# An antibody Fv against a bacterial DUF4168 domain-containing protein

The surface we are looking at is mostly helical, with a short loop running alongside, and it mixes aromatic side chains with many charged ones. It belongs to a bacterial DUF4168 domain-containing protein, and the binder covering it is an antibody Fv. All the structures and outcomes here are computed, and none has been tested at the bench.

Target sequence: MKTLLISIFCSVIFISNGFSQAAEEKQRLKYEAEMEQKKKEYINDFVTTLKVDDFQKEIIKQQMESYFEEFKKINMLGLQEFERKTYVQNLDDSHFSDLKAMITEDQMSKIMNALKGKWDPKEEEKKKKRKKKNKS

Starting design: VH: QVQLVQSGAEVKKPGSSVKVSCKASGGSFSDYAYHWVRQAPGQGLEWMGEIDTDIGETDYNQRFKGRVTITADESTSTAYMELSSLRSEDTAVYYCARTGLHLFFNAMDIWGQGTLVTVSS VL: DIVMTQTPLSLSVTPGQPASISCRSSQSLNDSYEFAFFHWYLQKPGQSPQLLIYEVSNRFSGVPDRFSGSGSGTDFTLKISRVEAEDVGVYYCMQISRKSATFGQGTKLEIK

Modelled complex:
Amino acid sequence: MKTLLISIFCSVIFISNGFSQAAEEKQRLKYEAEMEQKKKEYINDFVTTLKVDDFQKEIIKQQMESYFEEFKKINMLGLQEFERKTYVQNLDDSHFSDLKAMITEDQMSKIMNALKGKWDPKEEEKKKKRKKKNKS
Amino acid sequence: QVQLVQSGAEVKKPGSSVKVSCKASGGSFSDYAYHWVRQAPGQGLEWMGEIDTDIGETDYNQRFKGRVTITADESTSTAYMELSSLRSEDTAVYYCARTGLHLFFNAMDIWGQGTLVTVSS
Amino acid sequence: DIVMTQTPLSLSVTPGQPASISCRSSQSLNDSYEFAFFHWYLQKPGQSPQLLIYEVSNRFSGVPDRFSGSGSGTDFTLKISRVEAEDVGVYYCMQISRKSATFGQGTKLEIK
């Protein structure tokens, strides 16, 4: 009886600790999934503005997603500024090497601007509305 | 090792303007956004606005719209914040801070030392 | 405009004990196309603010592992598993998007 009660009590403590850790991990994974979804939507919306075929669109989406992951890793290293710039330059030089052979320099420049957050879909919609208004 | 070095403390009269500088040293200037954040005595942090130094675009907290102007000078690696029509409520420490321009990294990782602006009759 | 509300505004903790700080946004940070992000800062006495936790749960370089962040949507939490004397100061949550940023009111942490 005492041994069974002690075992049940220890099991309940472990279950409670595991449940609390699992709940925190679930919340963290939920946030990460939501941010990943927003990133994918941003990339998808941007890529539809490029004049490329469907095969190239998928390659560009994958390359942009993997670039963000590599860039995040660099920023998490706590590097000095000159080291961070070197790592980013190496990333920029090598990550898109195959892609650069498949697209124009103008398209590659647009991709780099979008990765820097300089492409804004809301501003693009405003520009389209102004152009329609001016033509009418 | 990047530092943001701000101009010195200022004492101003009501109705005047103040212009605070924030010089980036030991690193690149144009690959960042520079933010201005103020803190009145005993109070919390209040975001005032920012400038994207790559394209020169600014965004302002609507509370300060019409009174705050943020500029940047790439040749001197310096961001500026000018606050006009000063009132006693504008007495605060004014900080500059930087964020990256890349999407999904926009934390203020480096802050200036702060500039005390005192507005008194 | 997104309002960030911190609780408590003041916290007095015996050294070695845990602390928890809550931050609530007036709108979900993940409901819009705006890339609104969430960060924690610490301002030690007489110092400029410093980055503590970025993107909800990632410790910045040099931040001890006794600090952890969690949350999503509207509710975010900063935890200190064991408070030390060097942890005193004011903790701020912040949301930041492409065009604006908003800080919480701050939570002052003191040692009993």
């Amino acid at each position: 009886m005492k041994t069974l009660l002690i075992s049940i009590f220890c099991s309940v403590i472990f279950i409670s600790n595991g449940f609390s850790q699992a709940a925190e991990e679930k919340q963290r994974l939920k946030y990460e999934a939501e941010m990943e979804q927003k990133k994918k939507e941003y990339i998808n919306d941007f890529v539809t503005t490029l004049k490329v075929d469907d095969f190239q669109k998928e390659i560009i989406k994958q390359q942009m997603e993997s670039y963000f992951e590599e860039f995040k890793k660099i920023n998490m290293l706590g590097l000095q500024e000159f080291e961070r710039k070197t790592y980013v330059q190496n990333l920029d030089d090598s990550h898109f090497s195959d892609l650069k052979a498949m697209i124009t320099e103008d398209q590659m420049s647009k991709i780099m601007n979008a990765l820097k957050g300089k492409w804004d879909p809301k501003e693009e919609e405003k520009k389209k509305k102004r152009k329609k208004k001016n033509k009418s | 090792q990047v530092q943001l070095v701000q101009s010195g403390a200022e004492v101003k009269k009501p109705g005047s303007s103040v212009k605070v500088s924030c010089k980036a040293s030991g690193g690149s200037f144009s690959d960042y956004a520079y933010h201005w954040v103020r803190q009145a005595p005993g109070q919390g942090l209040e975001w005032m606005g920012e400038i994207d130094t790559d394209i020169g675009e600014t965004d302002y907290n609507q509370r300060f719209k019409g009174r705050v102007t943020i500029t940047a000078d790439e040749s001197t690696s310096t961001a500026y914040m000018e606050l006009s029509s000063l009132r006693s409520e504008d007495t605060a420490v004014y900080y500059c801070a930087r964020t990256g321009l890349h999407l999904f990294f926009n934390a203020m990782d480096i802050w200036g030392q702060g500039t005390l602006v005192t507005v008194s009759s | 405009d997104i309002v960030m509300t911190q609780t408590p505004l003041s916290l007095s903790v015996t050294p070695g004990q845990p602390a928890s700080i809550s931050c609530r946004s007036s709108q979900s940070l993940n409901d819009s196309y705006e890339f609104a992000f969430f960060h924690w800062y610490l301002q030690k006495p007489g110092q400029s603010p410093q980055l503590l936790i970025y993107e909800v749960s990632n410790r910045f370089s040099g931040v001890p592992d006794r600090f952890s962040g969690s949350g999503s949507g509207t509710d975010f939490t900063l935890k200190i598993s064991r408070v030390e004397a060097e942890d005193v100061g004011v903790y701020y949550c912040m949301q930041i998007s492409r065009k604006s940023a908003t800080f919480g009111q701050g939570t002052k942490l003191e040692i009993k």

Binder residues carry HC or LC for heavy or light chain, and residues without a prefix are the target's. Numbering runs sequentially along each chain and follows no antibody scheme. Each trial is compared with the parent sequence, meaning the best design so far.

At the start, HC CDR3 lies against Tyr42, Tyr67, Phe68 and Phe71, while HC CDR2 approaches Lys118 in the loop. HC CDR1 meets Glu81 and Arg84, and LC CDR1 follows the helix around Lys38.

## Trial 1: HC L101Y and HC H102I

We begin in HC CDR3. HC Leu101, which only grazes Lys116, becomes tyrosine. HC His102, which hydrogen-bonds to Tyr67 and rests against it, Phe71 and Lys116, becomes isoleucine.

The variant scores above the starting design and becomes the parent sequence. HC Tyr101 lies along Lys116 and Lys118, and HC Ile102 meets Gly117. Nearby, HC Phe104 leaves Lys39 for Tyr67, Phe71 and Leu115. The gain may come from this repacking of the loop, though neither substitution can claim it alone.

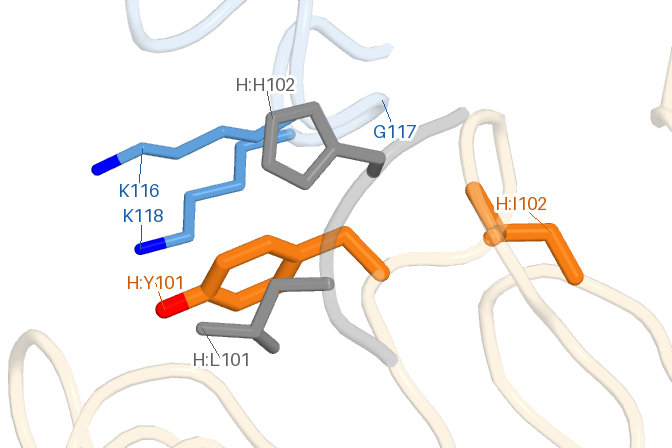
HC H102I and HC L101Y near Lys116, Gly117 and Lys118, with the old binder laid onto the new pose, old side chains in gray, new ones in orange and target residues in blue. The close-ups each come from a single predicted structure, whose polar contacts are dashed; a bond that most other predictions lack is treated as absent in the text.

## Trial 2: HC I55D and LC E34G

In HC CDR2, aspartate replaces HC Ile55, which brushes Lys118. In LC CDR1, glycine replaces LC Glu34, which has a salt bridge to Lys122 and a backbone hydrogen bond to Lys38.

Predicted affinity increases, and both substitutions are kept. HC Asp55 forms a salt bridge with Lys118, while LC Gly34 makes no lasting contact. A carboxylate plausibly suits that lysine better than a hydrocarbon does, and glycine may let the LC loop settle more easily.

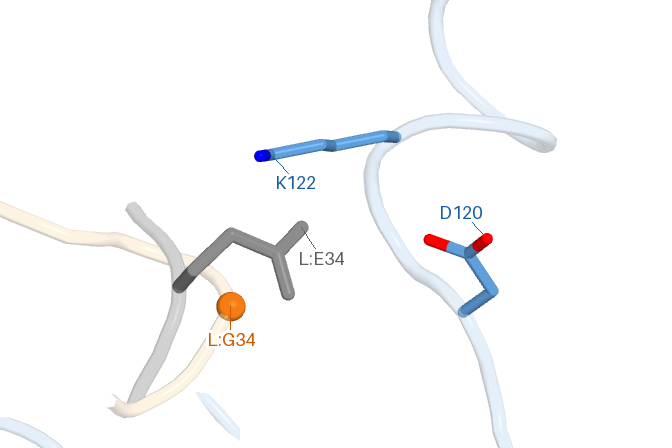
LC E34G, shown with Asp120 and Lys122.

## Trial 3: HC Y101L and LC G34E

Two positions now return to their starting residues. HC Tyr101, lying against Lys116 and Lys118, becomes leucine, and LC Gly34, with no steady partner, becomes glutamate.

Computed binding goes down sharply, so the parent sequence stays. HC Leu101 touches Lys116 but not Lys118, and LC Glu34 recovers its bonds to Lys38 and Lys122. Notice that regaining a salt bridge does not guarantee a better design. The cost could lie in lost tyrosine packing, lost glycine flexibility or both.

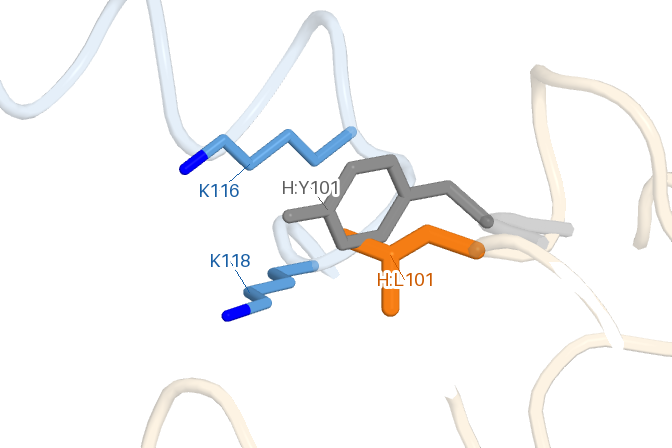
HC Y101L beside Lys116 and Lys118.

## Trial 4: HC D54T and LC G34E

The same glycine-to-glutamate substitution is paired with threonine in place of HC Asp54, a CDR2 residue that makes salt bridges to Lys116 and Lys118.

This variant is inferior by the score. HC Thr54 only skims those lysines, and LC Glu34 now sits near the like-charged Asp120, which loses its salt bridge to LC Arg98. Poorer charge matching at either site could account for the decline.

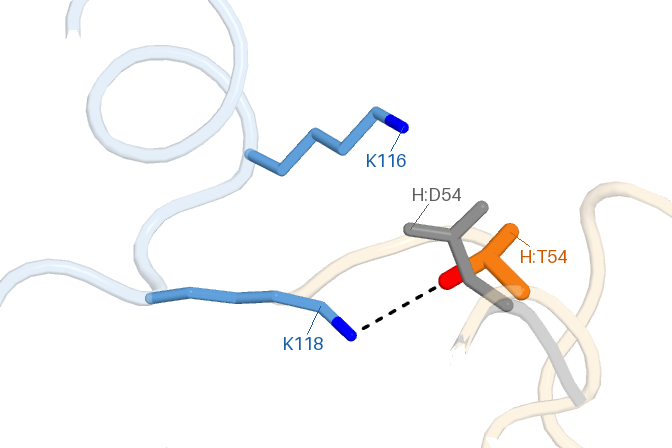
HC D54T with Lys116 and Lys118.

## Trial 5: HC L103T and LC N30V

HC Leu103, nestled against Tyr42, Phe68 and Gly117, becomes threonine. In LC CDR1, valine replaces LC Asn30, which has only glancing contact with Tyr31, Glu34 and Lys38.

The modelled interaction gets much weaker. HC Thr103 keeps only Phe68, and LC Val30 remains peripheral, near Met35 and Lys38. A likely explanation is that a shorter, more polar side chain cannot fill the aromatic site as leucine does, although the valine may contribute.

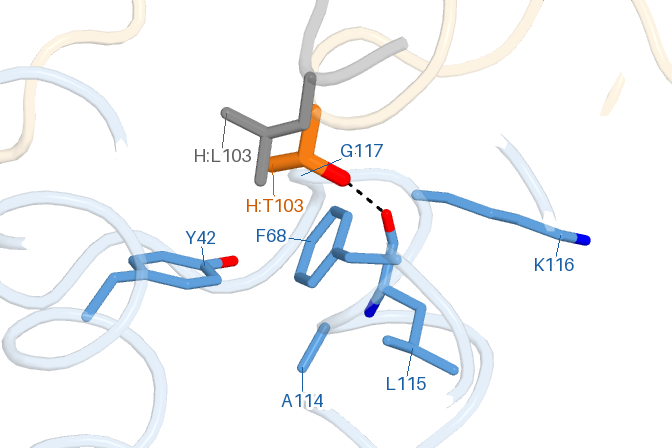
HC L103T among Tyr42, Phe68, Leu115 and Gly117.

## Trial 6: HC Y32F and LC F35P

Here each chain changes in CDR1. HC Tyr32, hydrogen-bonded to Glu81 and Arg84, becomes phenylalanine. LC Phe35, which covers Lys38, Lys39 and Tyr42, becomes proline.

The pair scores far below the parent sequence. The binder cannot be placed reliably, so we have no new contacts to interpret. On chemical grounds either substitution could hurt: phenylalanine lacks the hydrogen-bonding hydroxyl, and proline removes an aromatic ring while constraining the backbone.

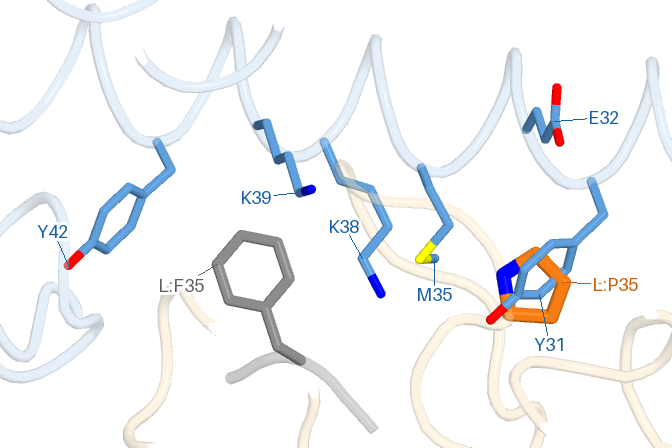
LC F35P, laid onto the earlier design's pose, near Met35, Lys38, Lys39 and Tyr42.

## Trial 7: LC N30D and LC Y33R

Both substitutions put charges into LC CDR1. The lightly engaged LC Asn30 becomes aspartate. LC Tyr33, which hydrogen-bonds to Asp45 and leans on it and Pro121, becomes arginine.

Predicted affinity decreases steeply, and the binder shifts. LC Asp30 makes a backbone hydrogen bond to Lys38 but brings its negative charge close to the target's Glu34. You might expect LC Arg33 to pair with Asp45, yet it only grazes Pro121. Repulsion and the missing tyrosine contacts are both plausible costs.

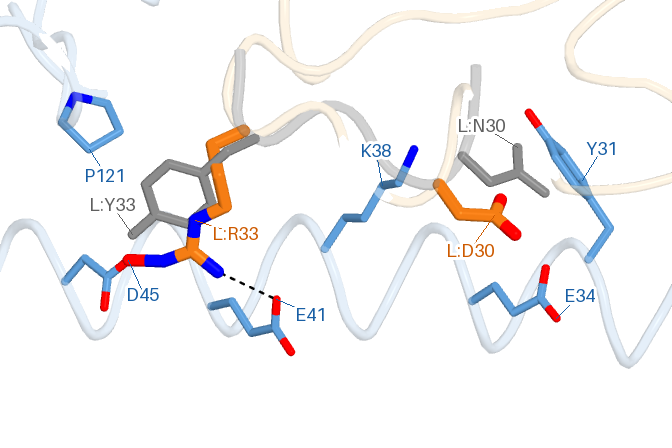
LC Y33R and LC N30D with the target's Glu34, Lys38, Asp45 and Pro121.

## Trial 8: LC F35T and LC A36I

Threonine replaces LC Phe35, the ring against Lys38, Lys39 and Tyr42. Its neighbour LC Ala36, which has no regular target contact, becomes isoleucine.

By the score, the result is far inferior. Neither new residue engages the target steadily, the pose moves, and HC CDR3 loses contacts with Tyr67, Gly117 and Lys118. This suggests that this part of LC CDR1 helps position the whole Fv, and that removing the ring or adding bulk beside it disturbs the fit.

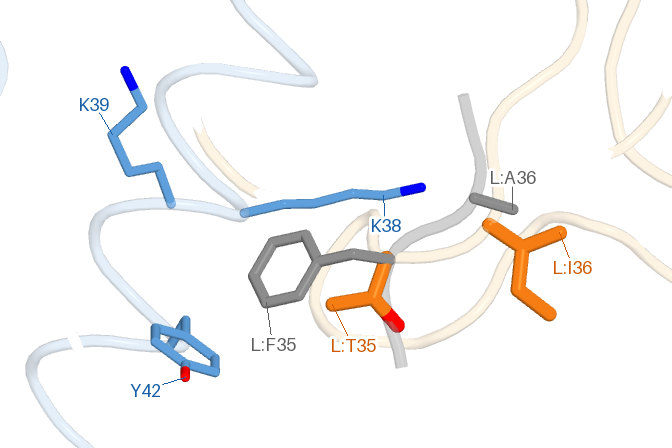
LC F35T and LC A36I beside Lys38, Lys39 and Tyr42.

## Trial 9: HC Y101L and HC F105N

Back in HC CDR3, leucine again replaces HC Tyr101, which lies against Lys116 and Lys118. HC Phe105, without a steady contact in the parent sequence, becomes asparagine.

Computed binding goes up by a large margin, and this variant becomes the parent sequence. HC Asn105 rests on Phe71, and HC Ile102 moves from Gly117 onto Tyr67, Phe68 and Phe71. There are losses too: HC Leu101 hardly reaches Lys116, HC Phe104 leaves Tyr67, and HC Asp54 gives up Lys118.

The smaller side chains may allow the loop to seat its isoleucine among the aromatic rings. Since HC Y101L also appears in the much poorer trial 3, the asparagine is the tempting explanation, but it is not tested alone.

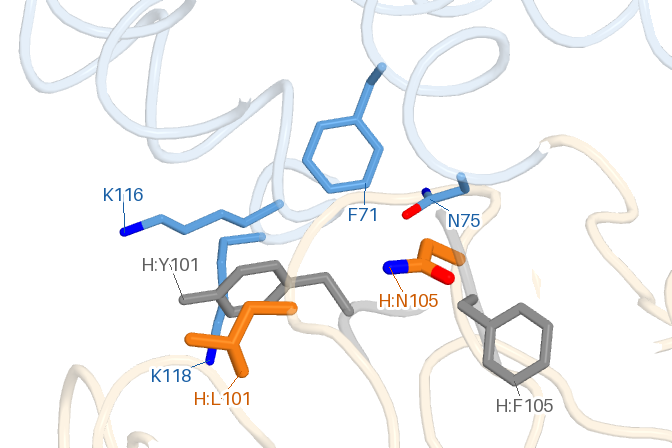
HC Y101L and HC F105N with Phe71, Asn75, Lys116 and Lys118.

## Trial 10: HC N105F and LC F38L

HC Asn105, resting on Phe71, returns to phenylalanine. LC Phe38, a CDR1 residue with no persistent target contact, becomes leucine.

The variant scores well below the parent sequence. HC Phe105 touches Phe71, Lys72 and Asn75, and LC Leu38 stays unengaged, so the contacts do not explain this large drop. The ring may hinder the loop's seating, or the leucine may alter packing within the Fv.

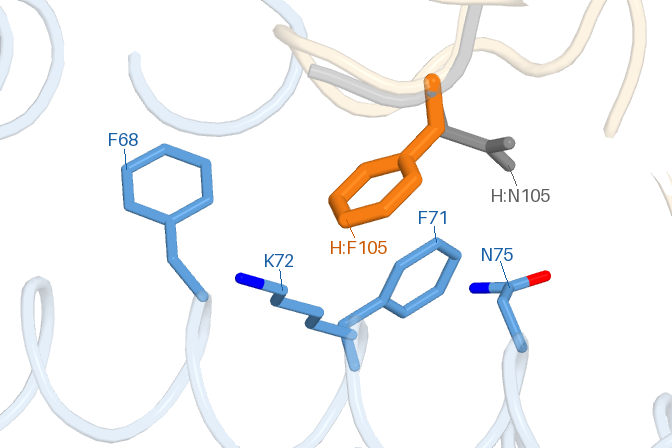
HC N105F near Phe68, Phe71, Lys72 and Asn75.

## Trial 11: HC I102F and LC N58R

Phenylalanine replaces HC Ile102, which sits against Tyr67, Phe68 and Phe71. In LC CDR2, arginine replaces LC Asn58, which just reaches Met76.

The modelled interaction becomes far weaker. HC Phe102 keeps Tyr67 but trades the other rings for Met112, Leu115 and Lys116. LC Arg58 pairs with Glu32 while approaching the like-charged Arg28. The pose shifts, and HC Tyr32 loses its bond to Arg84. The larger ring may fit poorly where isoleucine sits, with repulsion perhaps adding to the cost.

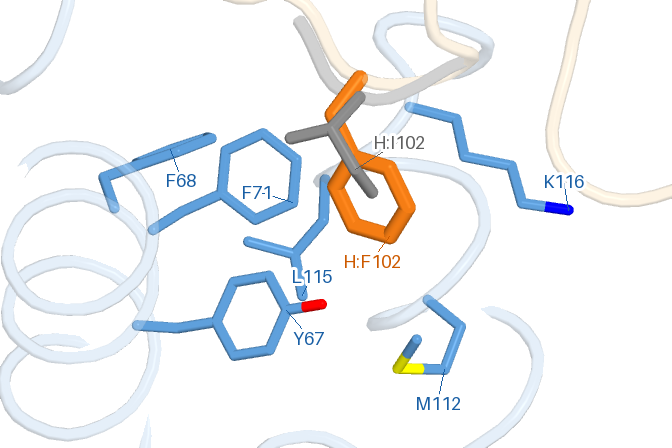
HC I102F among Tyr67, Phe68, Phe71, Met112, Leu115 and Lys116.

## Trial 12: HC Y32E and LC Y54L

HC Tyr32, the hydrogen-bonding partner of Glu81 and Arg84, becomes glutamate. LC Tyr54, a framework residue skimming Asn75 and Met76, becomes leucine.

We see a large decrease in predicted affinity. HC Glu32 finds a salt bridge with Lys85 but lies close to Glu81, and LC Leu54 has no steady contact. The binder moves, and LC CDR1 loses contacts with Lys38, Trp119 and Pro121. A site bearing both charges probably suits a neutral hydroxyl better than an acid.

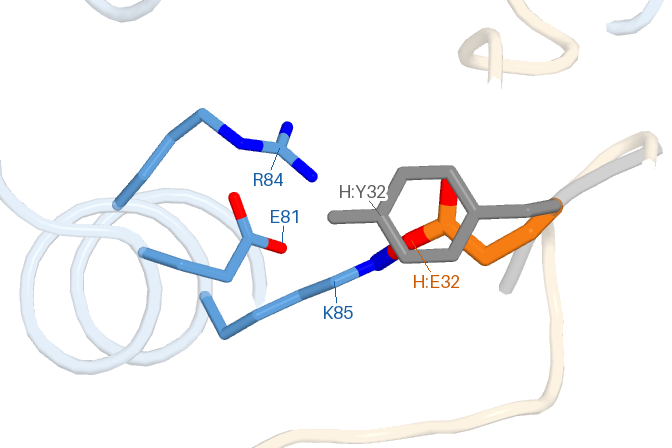
HC Y32E beside Glu81, Arg84 and Lys85.

## Trial 13: HC Y32D and HC R98N

At the same site, aspartate replaces HC Tyr32. HC Arg98, which forms a salt bridge to Glu81 from the base of CDR3, becomes asparagine.

Computed binding falls a long way, and no dependable pose emerges. We can only infer that removing a positive partner of Glu81 while adding an acid nearby spoils the charge match.

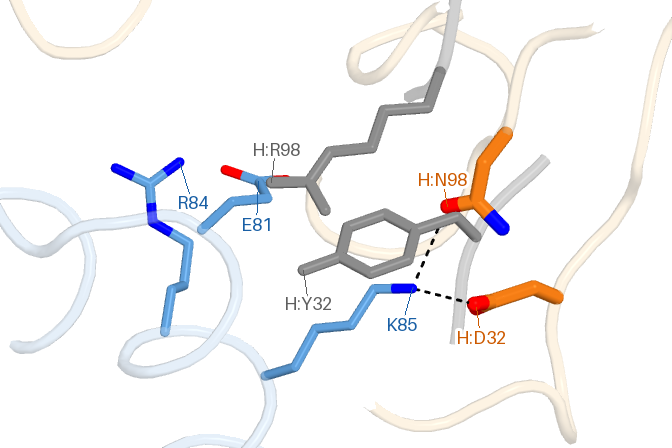
HC Y32D and HC R98N with Glu81, Arg84 and Lys85.

## Trial 14: HC D31G and HC I102V

HC Asp31, a CDR1 residue with no steady partner, becomes glycine. HC Ile102, against Tyr67, Phe68 and Phe71, is shortened to valine.

This design scores far below the parent sequence. HC Val102 touches the same rings and HC Gly31 remains unengaged, so the local contacts say little. Elsewhere, HC Tyr32 loses Arg84, HC Phe104 loses Met35 and LC Ser32 loses Pro121. Valine may fill the site less completely, or glycine may loosen HC CDR1.

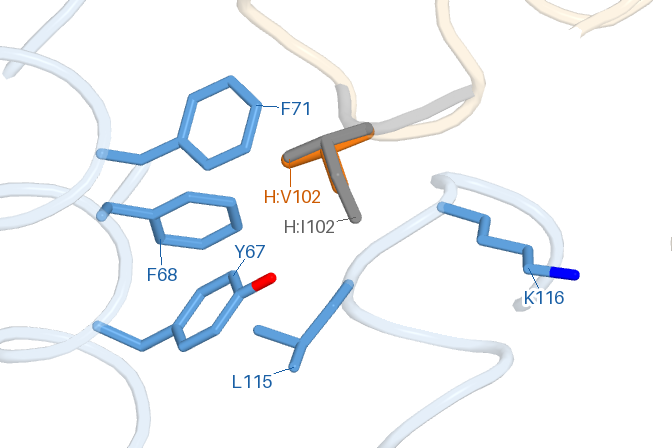
HC I102V near Tyr67, Phe68 and Phe71.

## Trial 15: LC F35Y and LC R98Y

Tyrosine replaces LC Phe35, which lies over Lys38, Lys39 and Tyr42. It also replaces LC Arg98 in CDR3, which has a salt bridge to Asp120 and hydrogen bonds to the backbone of Gly117 and Trp119.

The modelled interaction weakens greatly, and the pose is too uncertain to read. Tyrosine cannot supply arginine's charge, which is one likely cost, and the extra hydroxyl at LC position 35 may be another.

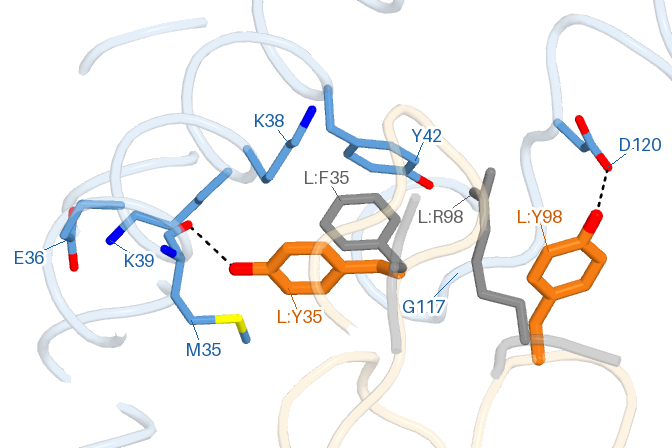
LC F35Y and LC R98Y with Lys38, Lys39, Tyr42, Gly117 and Asp120.

## The resulting design: HC I55D, HC H102I, HC F105N and LC E34G

The best design overall comes from trial 9 and scores far above the start. It carries these four substitutions, with HC Leu101 restored.

Final sequence: VH: QVQLVQSGAEVKKPGSSVKVSCKASGGSFSDYAYHWVRQAPGQGLEWMGEIDTDDGETDYNQRFKGRVTITADESTSTAYMELSSLRSEDTAVYYCARTGLILFNNAMDIWGQGTLVTVSS VL: DIVMTQTPLSLSVTPGQPASISCRSSQSLNDSYGFAFFHWYLQKPGQSPQLLIYEVSNRFSGVPDRFSGSGSGTDFTLKISRVEAEDVGVYYCMQISRKSATFGQGTKLEIK

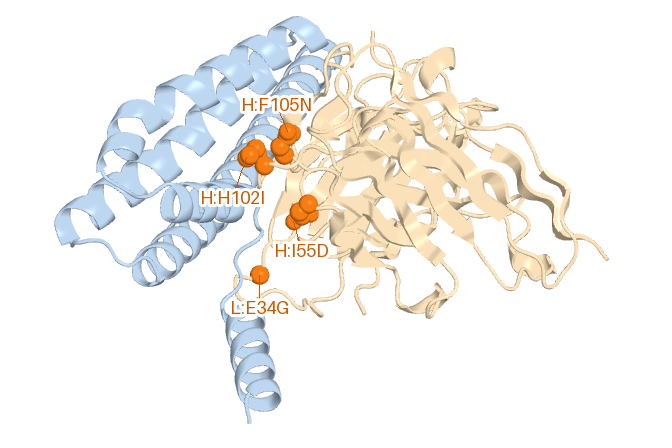
The whole final complex, with the target in pale blue, the binder in pale orange and side chains that differ from the start as orange spheres.

So what does this target want? The final interface is confidently modelled, but the substitutions come in pairs, so preferences at single positions remain inferences.

On the aromatic patch of Tyr42, Tyr67, Phe68 and Phe71, the predictions favor closely fitted hydrophobic side chains: HC Ile102, HC Leu103 and HC Phe104, followed by the compact, polar HC Asn105. Along the helix from Lys38 to Asp45, they favor the rings of LC Tyr33 and LC Phe35, with glycine between them.

Around this packing, they favor complementary charge. Acids at HC positions 52, 54, 55 and 57 face Lys116 and Lys118, HC Arg98 meets Glu81, and LC Arg98 meets Asp120. HC Tyr32 offers a neutral hydroxyl to Glu81 and Arg84.

The predictions argue against resizing HC Ile102, shortening HC Leu103, replacing the contacting CDR1 aromatics, and placing acids beside the target's Glu34, Glu81 or Asp120. They favor a new salt bridge when the surrounding packing and hydrogen bonds survive it.